Designing a minibinder against 7,8-dihydroneopterin aldolase

The chemical problem at this site is that charged and greasy groups sit side by side. A short helix carries glutamates and a lysine alongside a leucine and a proline, and next to it lie strands with aromatic residues and loops with exposed backbone. A binder has to cover nonpolar surface without stranding polar groups that would otherwise be satisfied by water.

The target is 7,8-dihydroneopterin aldolase, a folate biosynthesis enzyme, from Thermoclostridium stercorarium: MLKIKLNNMQFYGYHGVLPEEKKLGQIFQVDVVVYISEECIKNDNLENTVNYVEIYNIVKNEIENQRYNLIEFLAERIAEKIHSFYSKPITRIIVRIRKPSAPINGILDYAEVEVDKNYG

The starting design is a helical minibinder of 71 residues: QKLSPAERRFARKYLRNAAAGYLLHRKRNGKEDSLEEVLAEFDERIEDSGSPYAEEYKELISKILRELFSQ

A model of the two together, with the target as the first chain:
Amino acid sequence: MLKIKLNNMQFYGYHGVLPEEKKLGQIFQVDVVVYISEECIKNDNLENTVNYVEIYNIVKNEIENQRYNLIEFLAERIAEKIHSFYSKPITRIIVRIRKPSAPINGILDYAEVEVDKNYG
Amino acid sequence: QKLSPAERRFARKYLRNAAAGYLLHRKRNGKEDSLEEVLAEFDERIEDSGSPYAEEYKELISKILRELFSQ
């Protein structure tokens, strides 16, 4: 099982339930892990592989150009868009989203949501 | 139209956290510090929001950014 990881992609977006989140925005940090069947890489064929630049652009578009209330729903949408684009070679997608600038009254490094979607 | 004292306090806290996070993001992407550029970026975001409190938000972010850049 081959994994492709895009770690800590960062974009400015307007997701969230708070008026300030919707109007003023913040940085979002995103991880994506895609699992690819090794059968798809036996041939040096572009049609059977996954282009991580395209995954990056899908994530960028969803963070920057969409506005959702719940970041777990945003994570679901990102996974759906990636799988729709690469439905055959991808068997599992993990999406993690962090709001590192959220004003949390407490001591922690960050809060993170993770969705783990199995397609095959 | 003006924010209530509670609303202004929360907006200030939010903007300070958002600004600090954005500055760290710029640094991690190899961008040089530019108060003028970051001010312009936040002013544009605030104006594009259509908020009736846009001028108050611009005032808050200007003070926050000048403070952050002076450290």

All structures and binding outcomes here are computed, and none has been tested by experiment. Each variant is built on the current lead and compared with it. The first lead is the starting design, which has no reliable modelled position on the target.

Variant 1. Versus the current lead, the combination of alanine 18 to glycine, tyrosine 22 to histidine and serine 49 to aspartate is predicted to bind worse. The first two mutations are in the binder's first helix and the other is in its second. Neither design docks convincingly, so contacts cannot explain the drop. Glycine and aspartate are generally poor helix formers, which may contribute, but no single mutation can be blamed.

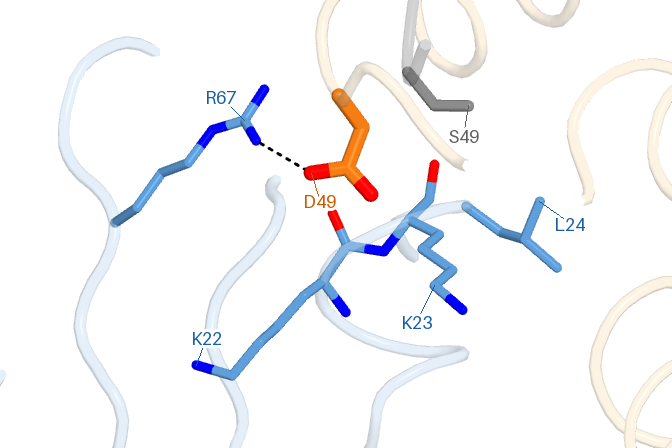
Serine 49 to aspartate near target Lys22, Lys23, Leu24 and Arg67, with the old side chain in gray, the new one in orange and target residues in blue. The close-ups each come from a single predicted structure, whose polar contacts are dashed; the description keeps to bonds found in a majority of the models.

Variant 2. For asparagine 17 to serine, the predicted change in binding is essentially none. This shortens a polar side chain in the first helix, and the binder's placement remains uncertain. With no defined interface, the result says little about what the position prefers, and Asn17 stays.

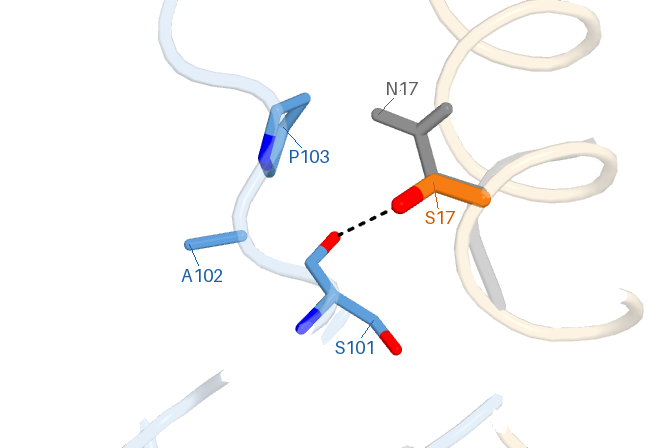
Asparagine 17 to serine, with target Ser101, Ala102 and Pro103.

Variant 3. Predicted affinity goes down with tyrosine 14 to methionine, histidine 25 to lysine and aspartate 43 to asparagine. The first helix trades two rings for flexible chains, and the second loses a negative charge. There is still no trustworthy complex in which to look for a cause, so the starting design remains the lead.

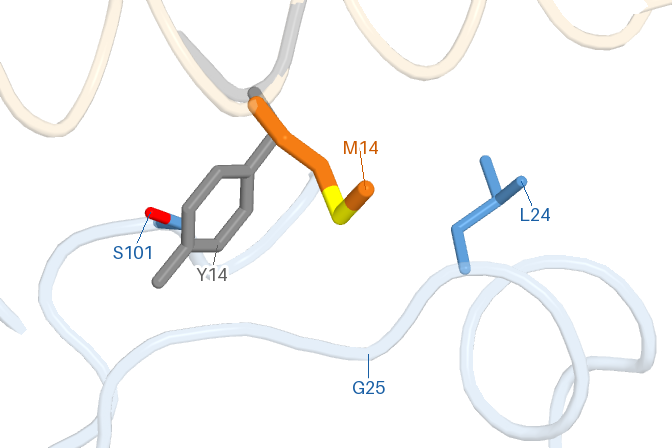
Tyrosine 14 to methionine beside target Leu24, Gly25 and Ser101, with the old binder overlaid on the new pose.

Variant 4. Against the current lead, phenylalanine 10 to tyrosine is expected to bind far better. The binder now takes up a well-defined position, in which Tyr10, in the first helix, hydrogen bonds to target Glu20 and rests against target Pro103. The only chemical addition is a hydroxyl. The likely explanation is that the ring suits the proline's nonpolar surface while the hydroxyl offers the glutamate a donor that phenylalanine lacks, tying the target's helix and loop to one side chain. This becomes the lead.

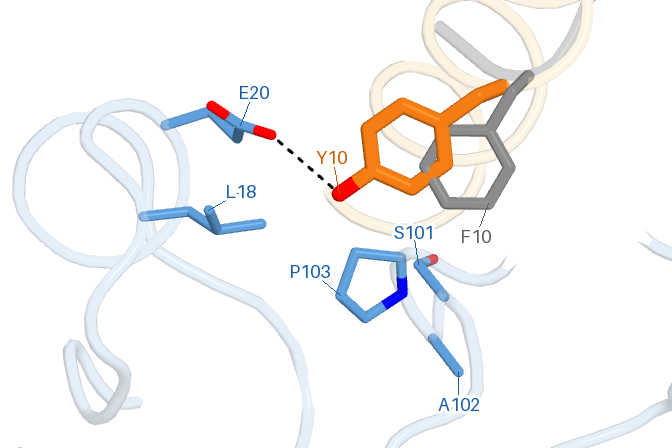
Phenylalanine 10 to tyrosine among target Leu18, Glu20, Ser101, Ala102 and Pro103, with the old binder overlaid on the new pose.

Variant 5. The computed effect of tyrosine 22 to leucine is a decrease in binding. Binder Tyr22, further along the first helix, lies against Tyr12 on a target strand, and leucine keeps that contact. Binder Arg45 even gains a hydrogen bond to the backbone of target Leu24, so the contacts do not account for the loss. Possibly a flat ring fits the target's tyrosine better than a branched side chain does. Tyr22 is kept.

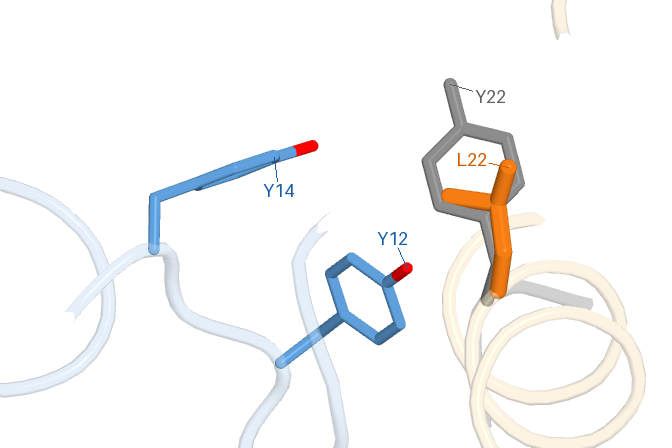
Tyrosine 22 to leucine, with target Tyr12 and Tyr14.

Variant 6. With lysine 13 to phenylalanine, glycine 21 to tyrosine and tyrosine 22 to tryptophan, predicted affinity falls sharply. In the lead, binder Lys13 hydrogen bonds to the backbone of target Pro100, binder Gly21 just grazes target Tyr12 and Ile27, and binder Tyr22 sits against that same Tyr12. The variant no longer docks reliably. Phenylalanine cannot replace the lysine's hydrogen bond, and a ring may not fit where glycine already reaches the target, but these effects cannot be separated from the tryptophan's. None is carried forward.

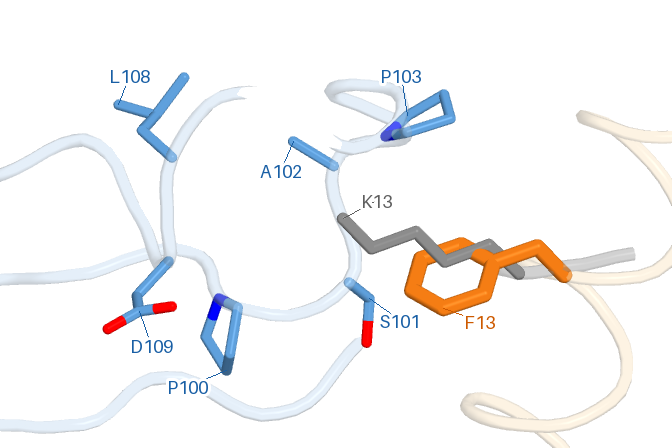
Lysine 13 to phenylalanine, with target Pro100 through Pro103, Leu108 and Asp109.

Variant 7. Compared with the current lead, tyrosine 57 to tryptophan binds far better in the prediction. Tyr57, in the binder's third helix, makes no consistent contact with the target, whereas Trp57 lies against target Glu20 and Leu24. Binder Tyr10 now also packs against Glu20. The larger indole probably bridges a gap that tyrosine leaves open, covering the leucine and the nonpolar stem of the glutamate. The lead now carries Tyr10 and Trp57.

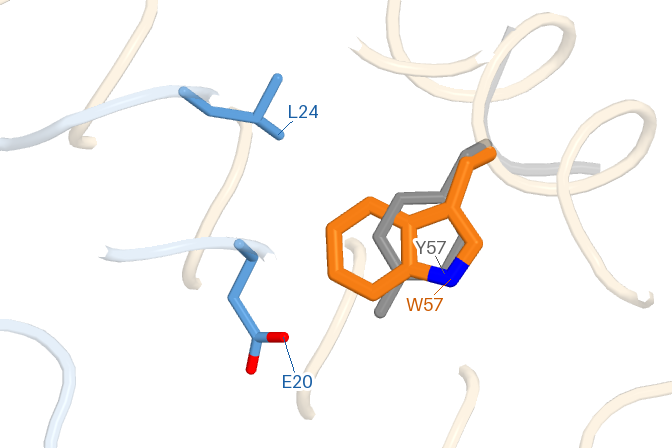
Tyrosine 57 to tryptophan beside target Glu20 and Leu24.

Variant 8. For leucine 24 to methionine, aspartate 48 to glutamate and serine 49 to threonine, the modelled change is an increase in binding. In the binder's first helix, Met24 reaches target Ile27, where the leucine had no lasting contact. In the second helix, Asp48 and Ser49 only brushed target Lys23. Now Glu48 packs against it, Thr49 against both it and target Pro19, and binder Arg45 settles against the lysine too. Each mutation adds a little reach or bulk, which plausibly closes small gaps, and glutamate keeps a negative charge near the lysine. The credit belongs to the set, and all three join the lead.

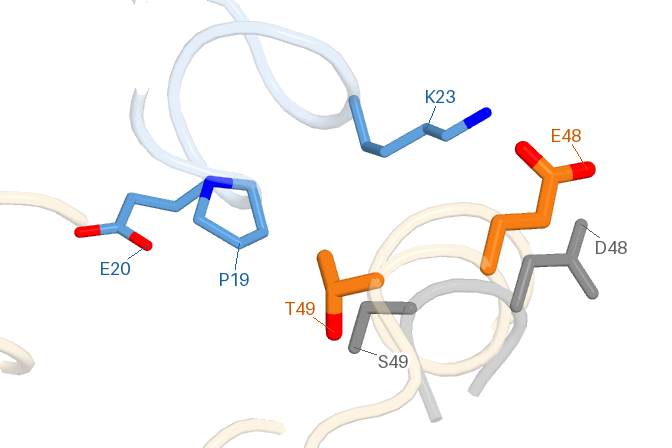
Serine 49 to threonine and aspartate 48 to glutamate, with target Pro19, Glu20 and Lys23.

Variant 9. Predicted affinity for the tyrosine 14 to methionine variant goes down. Binder Tyr14 hydrogen bonds to the backbone of target Glu20 and Gly25 while nestling among target Glu20, Glu21, Leu24, Gln26 and Ser101. Methionine keeps most of the packing but loses Ser101 and the hydrogen bonds, and binder Ile46 comes off target Leu24. New contacts, from binder Ala18 to target Leu24, binder Met24 to target Phe11 and binder Arg45 to target Tyr12, do not compensate. The pocket seems to need its backbone groups satisfied as well as its space filled, and the tyrosine stays.

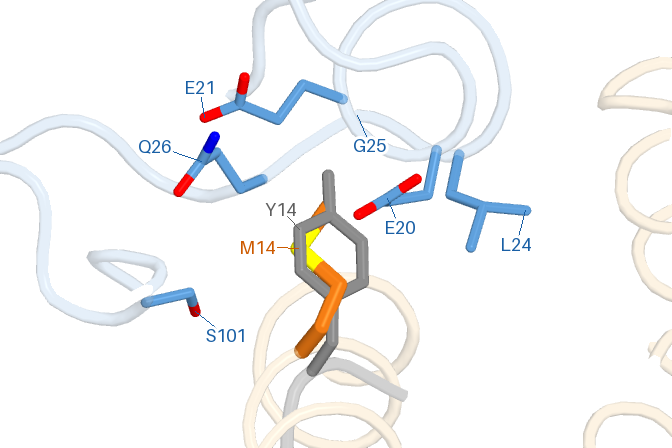
Tyrosine 14 to methionine among target Glu20, Glu21, Leu24, Gly25, Gln26 and Ser101.

Variant 10. Relative to the current lead, tyrosine 14 to arginine, alanine 18 to arginine and glutamate 48 to lysine together are predicted to bind far worse. The defined binding mode disappears. Arginine can donate hydrogen bonds, but its shape differs from the tyrosine that fills the pocket. Binder Ala18 already skims target Tyr12 and Gly25, so a long side chain may be crowded there, and binder Lys48 would put a positive charge beside target Lys23. Any of these could contribute, and the set is dropped.

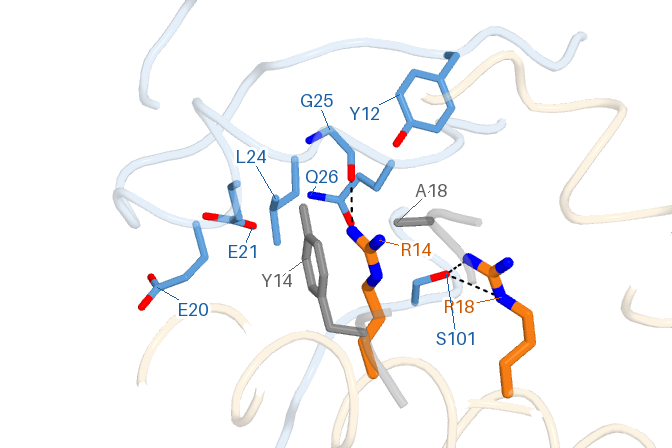
Tyrosine 14 to arginine and alanine 18 to arginine, with target Tyr12, Glu20, Glu21, Leu24, Gly25, Gln26 and Ser101.

Variant 11. The predicted result of lysine 13 to tyrosine, phenylalanine 42 to leucine and threonine 49 to valine is weaker binding. Binder Lys13 only grazes target Pro100 and Ser101 in this lead, while Tyr13 packs against both and hydrogen bonds to the Pro100 backbone. Binder Val49 keeps threonine's contacts with target Pro19 and Lys23. The visible loss is in the second helix, where Phe42 covered target Leu24 and the smaller leucine hardly reaches it. That makes position 42 the natural suspect, though it is not tested alone. The lead is unchanged.

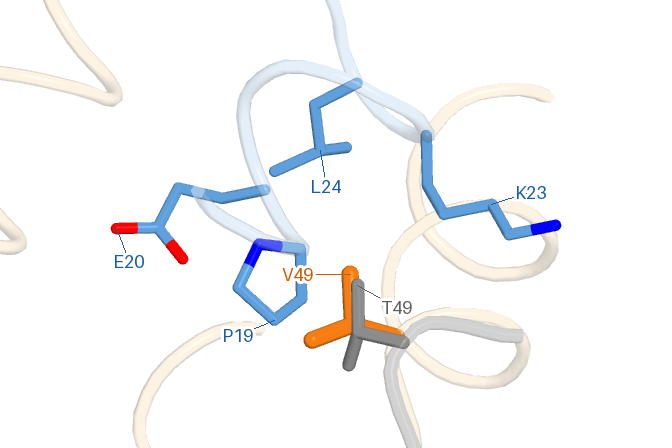
Threonine 49 to valine, with target Pro19, Glu20, Lys23 and Leu24.

Variant 12. Expected affinity drops with tyrosine 14 to leucine. Leucine still touches target Glu20, Gln26 and Ser101, but gives up Glu21, Leu24 and the backbone hydrogen bonds. Binder Tyr10 loses its hold on target Glu20 and picks up Leu18 and Ala102, binder Ile46 leaves target Leu24, and binder Lys13 gains a hydrogen bond to the backbone of target Leu108. As with methionine, a side chain lacking the ring and hydroxyl appears to let the surrounding interface shift. Tyrosine is retained.

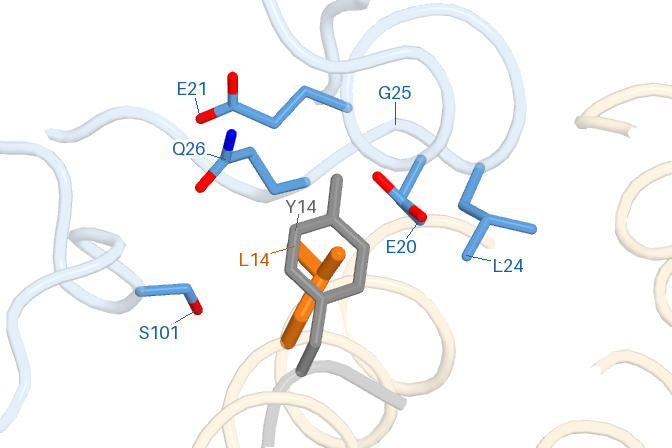
Tyrosine 14 to leucine among target Glu20, Glu21, Leu24, Gly25, Gln26 and Ser101.

Variant 13. Versus the current lead, lysine 2 to histidine is predicted to bind about equally well. The position is in the binder's N-terminal loop, and neither side chain makes sustained contact with the target, which probably explains the indifference. The mutation is not adopted.

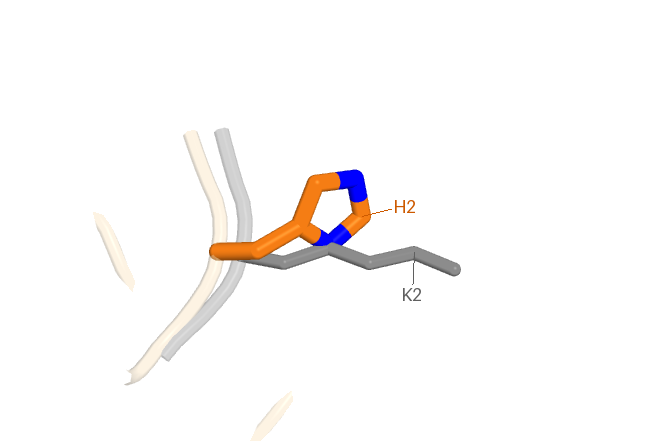
Lysine 2 to histidine, with no target residue close enough to draw.

Variant 14. For leucine 3 to methionine, computed binding shows no real change. This residue is in the same loop and stays clear of the target in both forms. A longer hydrophobic side chain presumably gains nothing without a surface to reach, so Leu3 remains.

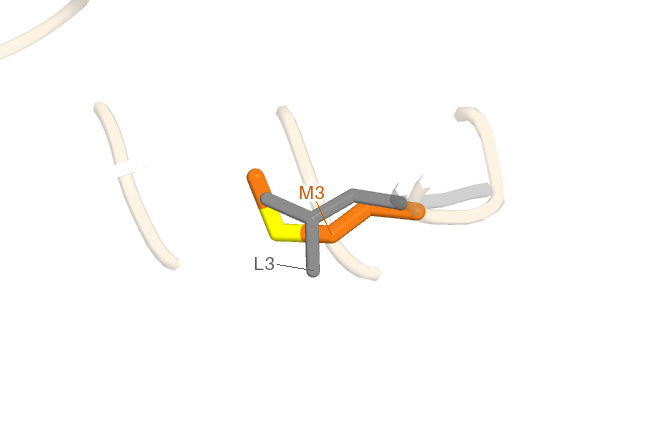
Leucine 3 to methionine, with no target residue near enough to show.

Variant 15. Predicted affinity for the variant with tyrosine 10 to tryptophan, lysine 13 to glutamate and glycine 21 to arginine goes down steeply. The binder loses its reliable placement, and with it the grip of its Tyr10 on target Glu20 and Pro103. Tryptophan has a donor, but in a different place on a larger ring. Binder Glu13 reverses a charge near target Pro100 and Ser101, and binder Arg21 adds bulk close to target Tyr12 and Ile27. Both variants that enlarge Gly21 fare very badly, but each has other mutations, so crowding is only a suspicion. All three are discarded.

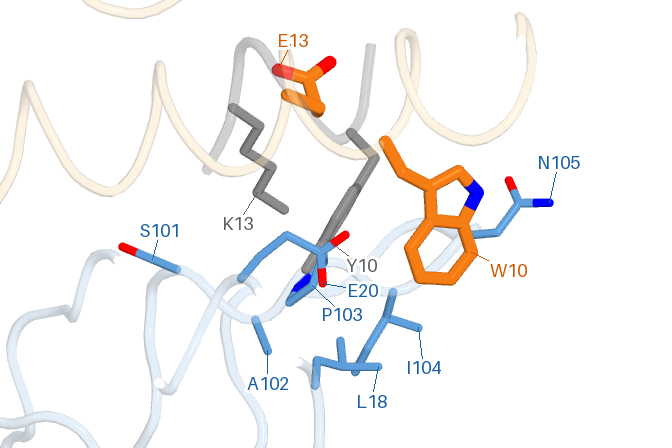
Tyrosine 10 to tryptophan and lysine 13 to glutamate, with target Leu18, Glu20 and Ser101 through Asn105.

Variant 16. Against the current lead, alanine 6 to leucine is modelled as binding about as well. Alanine, near the start of the first helix, has no regular contact with the target, and leucine only brushes target Asn105. Such a glancing touch on a polar residue probably buries too little to matter, and Ala6 is kept.

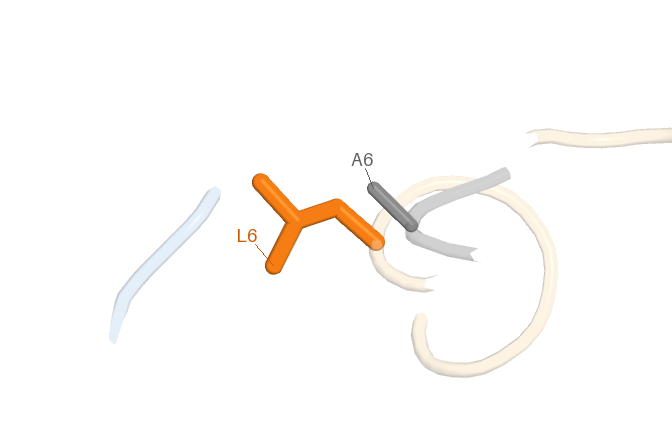
Alanine 6 to leucine, with no target residue close enough to be drawn.

Variant 17. The predicted change for arginine 9 to leucine is negligible. Binder Arg9, in the first helix, grazes target Asn105, and leucine loses even that. This edge of the interface appears to contribute little, and the lead stays as it is.

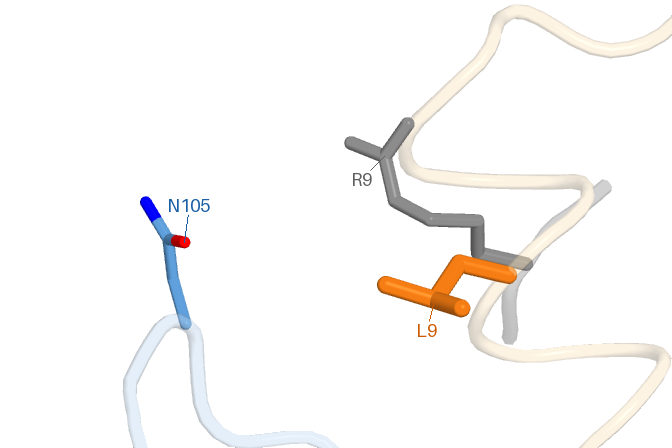
Arginine 9 to leucine, with target Asn105.

The best design overall is variant 8, which carries Tyr10, Met24, Glu48, Thr49 and Trp57. It has a confidently modelled interface and is predicted to bind far better than the start.

Its sequence is: QKLSPAERRYARKYLRNAAAGYLMHRKRNGKEDSLEEVLAEFDERIEETGSPYAEEWKELISKILRELFSQ

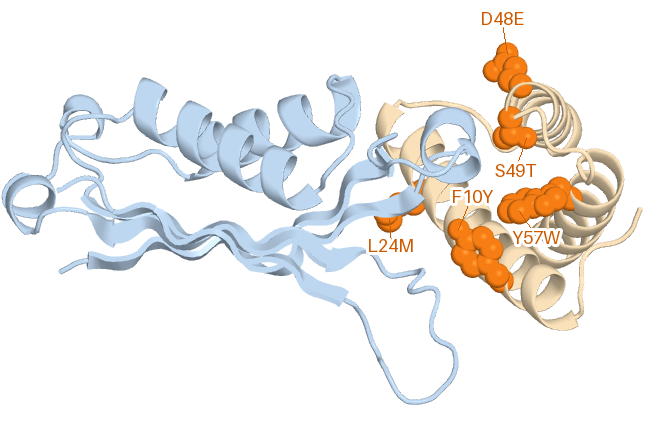
The final complex, with the target in pale blue, the binder in pale orange and side chains that differ from the start as orange spheres.

So what does this target want? The predictions favor aromatic side chains around its short helix, with hydroxyls where polar partners are waiting. The best evidence is for binder Tyr10 bridging target Glu20 and Pro103, binder Tyr14 bonding to the backbone of target Glu20 and Gly25, and binder Trp57 covering target Glu20 and Leu24. Binder Tyr22 is also preferred to leucine against target Tyr12.

Around these, the models favor close packing: binder Phe42 and Ile46 on target Leu24, and, supported as a group, binder Met24 on target Ile27 with binder Glu48 and Thr49 at target Lys23. Binder His25 adds cover on target Tyr12. Binder Asn17, Arg28 and Arg45 hydrogen bond to target Ser101, the Gln10 backbone and Tyr14 respectively, though their individual value is untested in this pose.

The predictions argue against aliphatic replacements for binder Tyr14 or Tyr22. Less firmly, since these come only in combinations, they discourage bulk at binder positions 18 and 21, a smaller residue at 42 and a positive charge at 48. The mutations tried at binder positions 2, 3, 6 and 9, at or beyond the rim, leave predicted binding about where it is.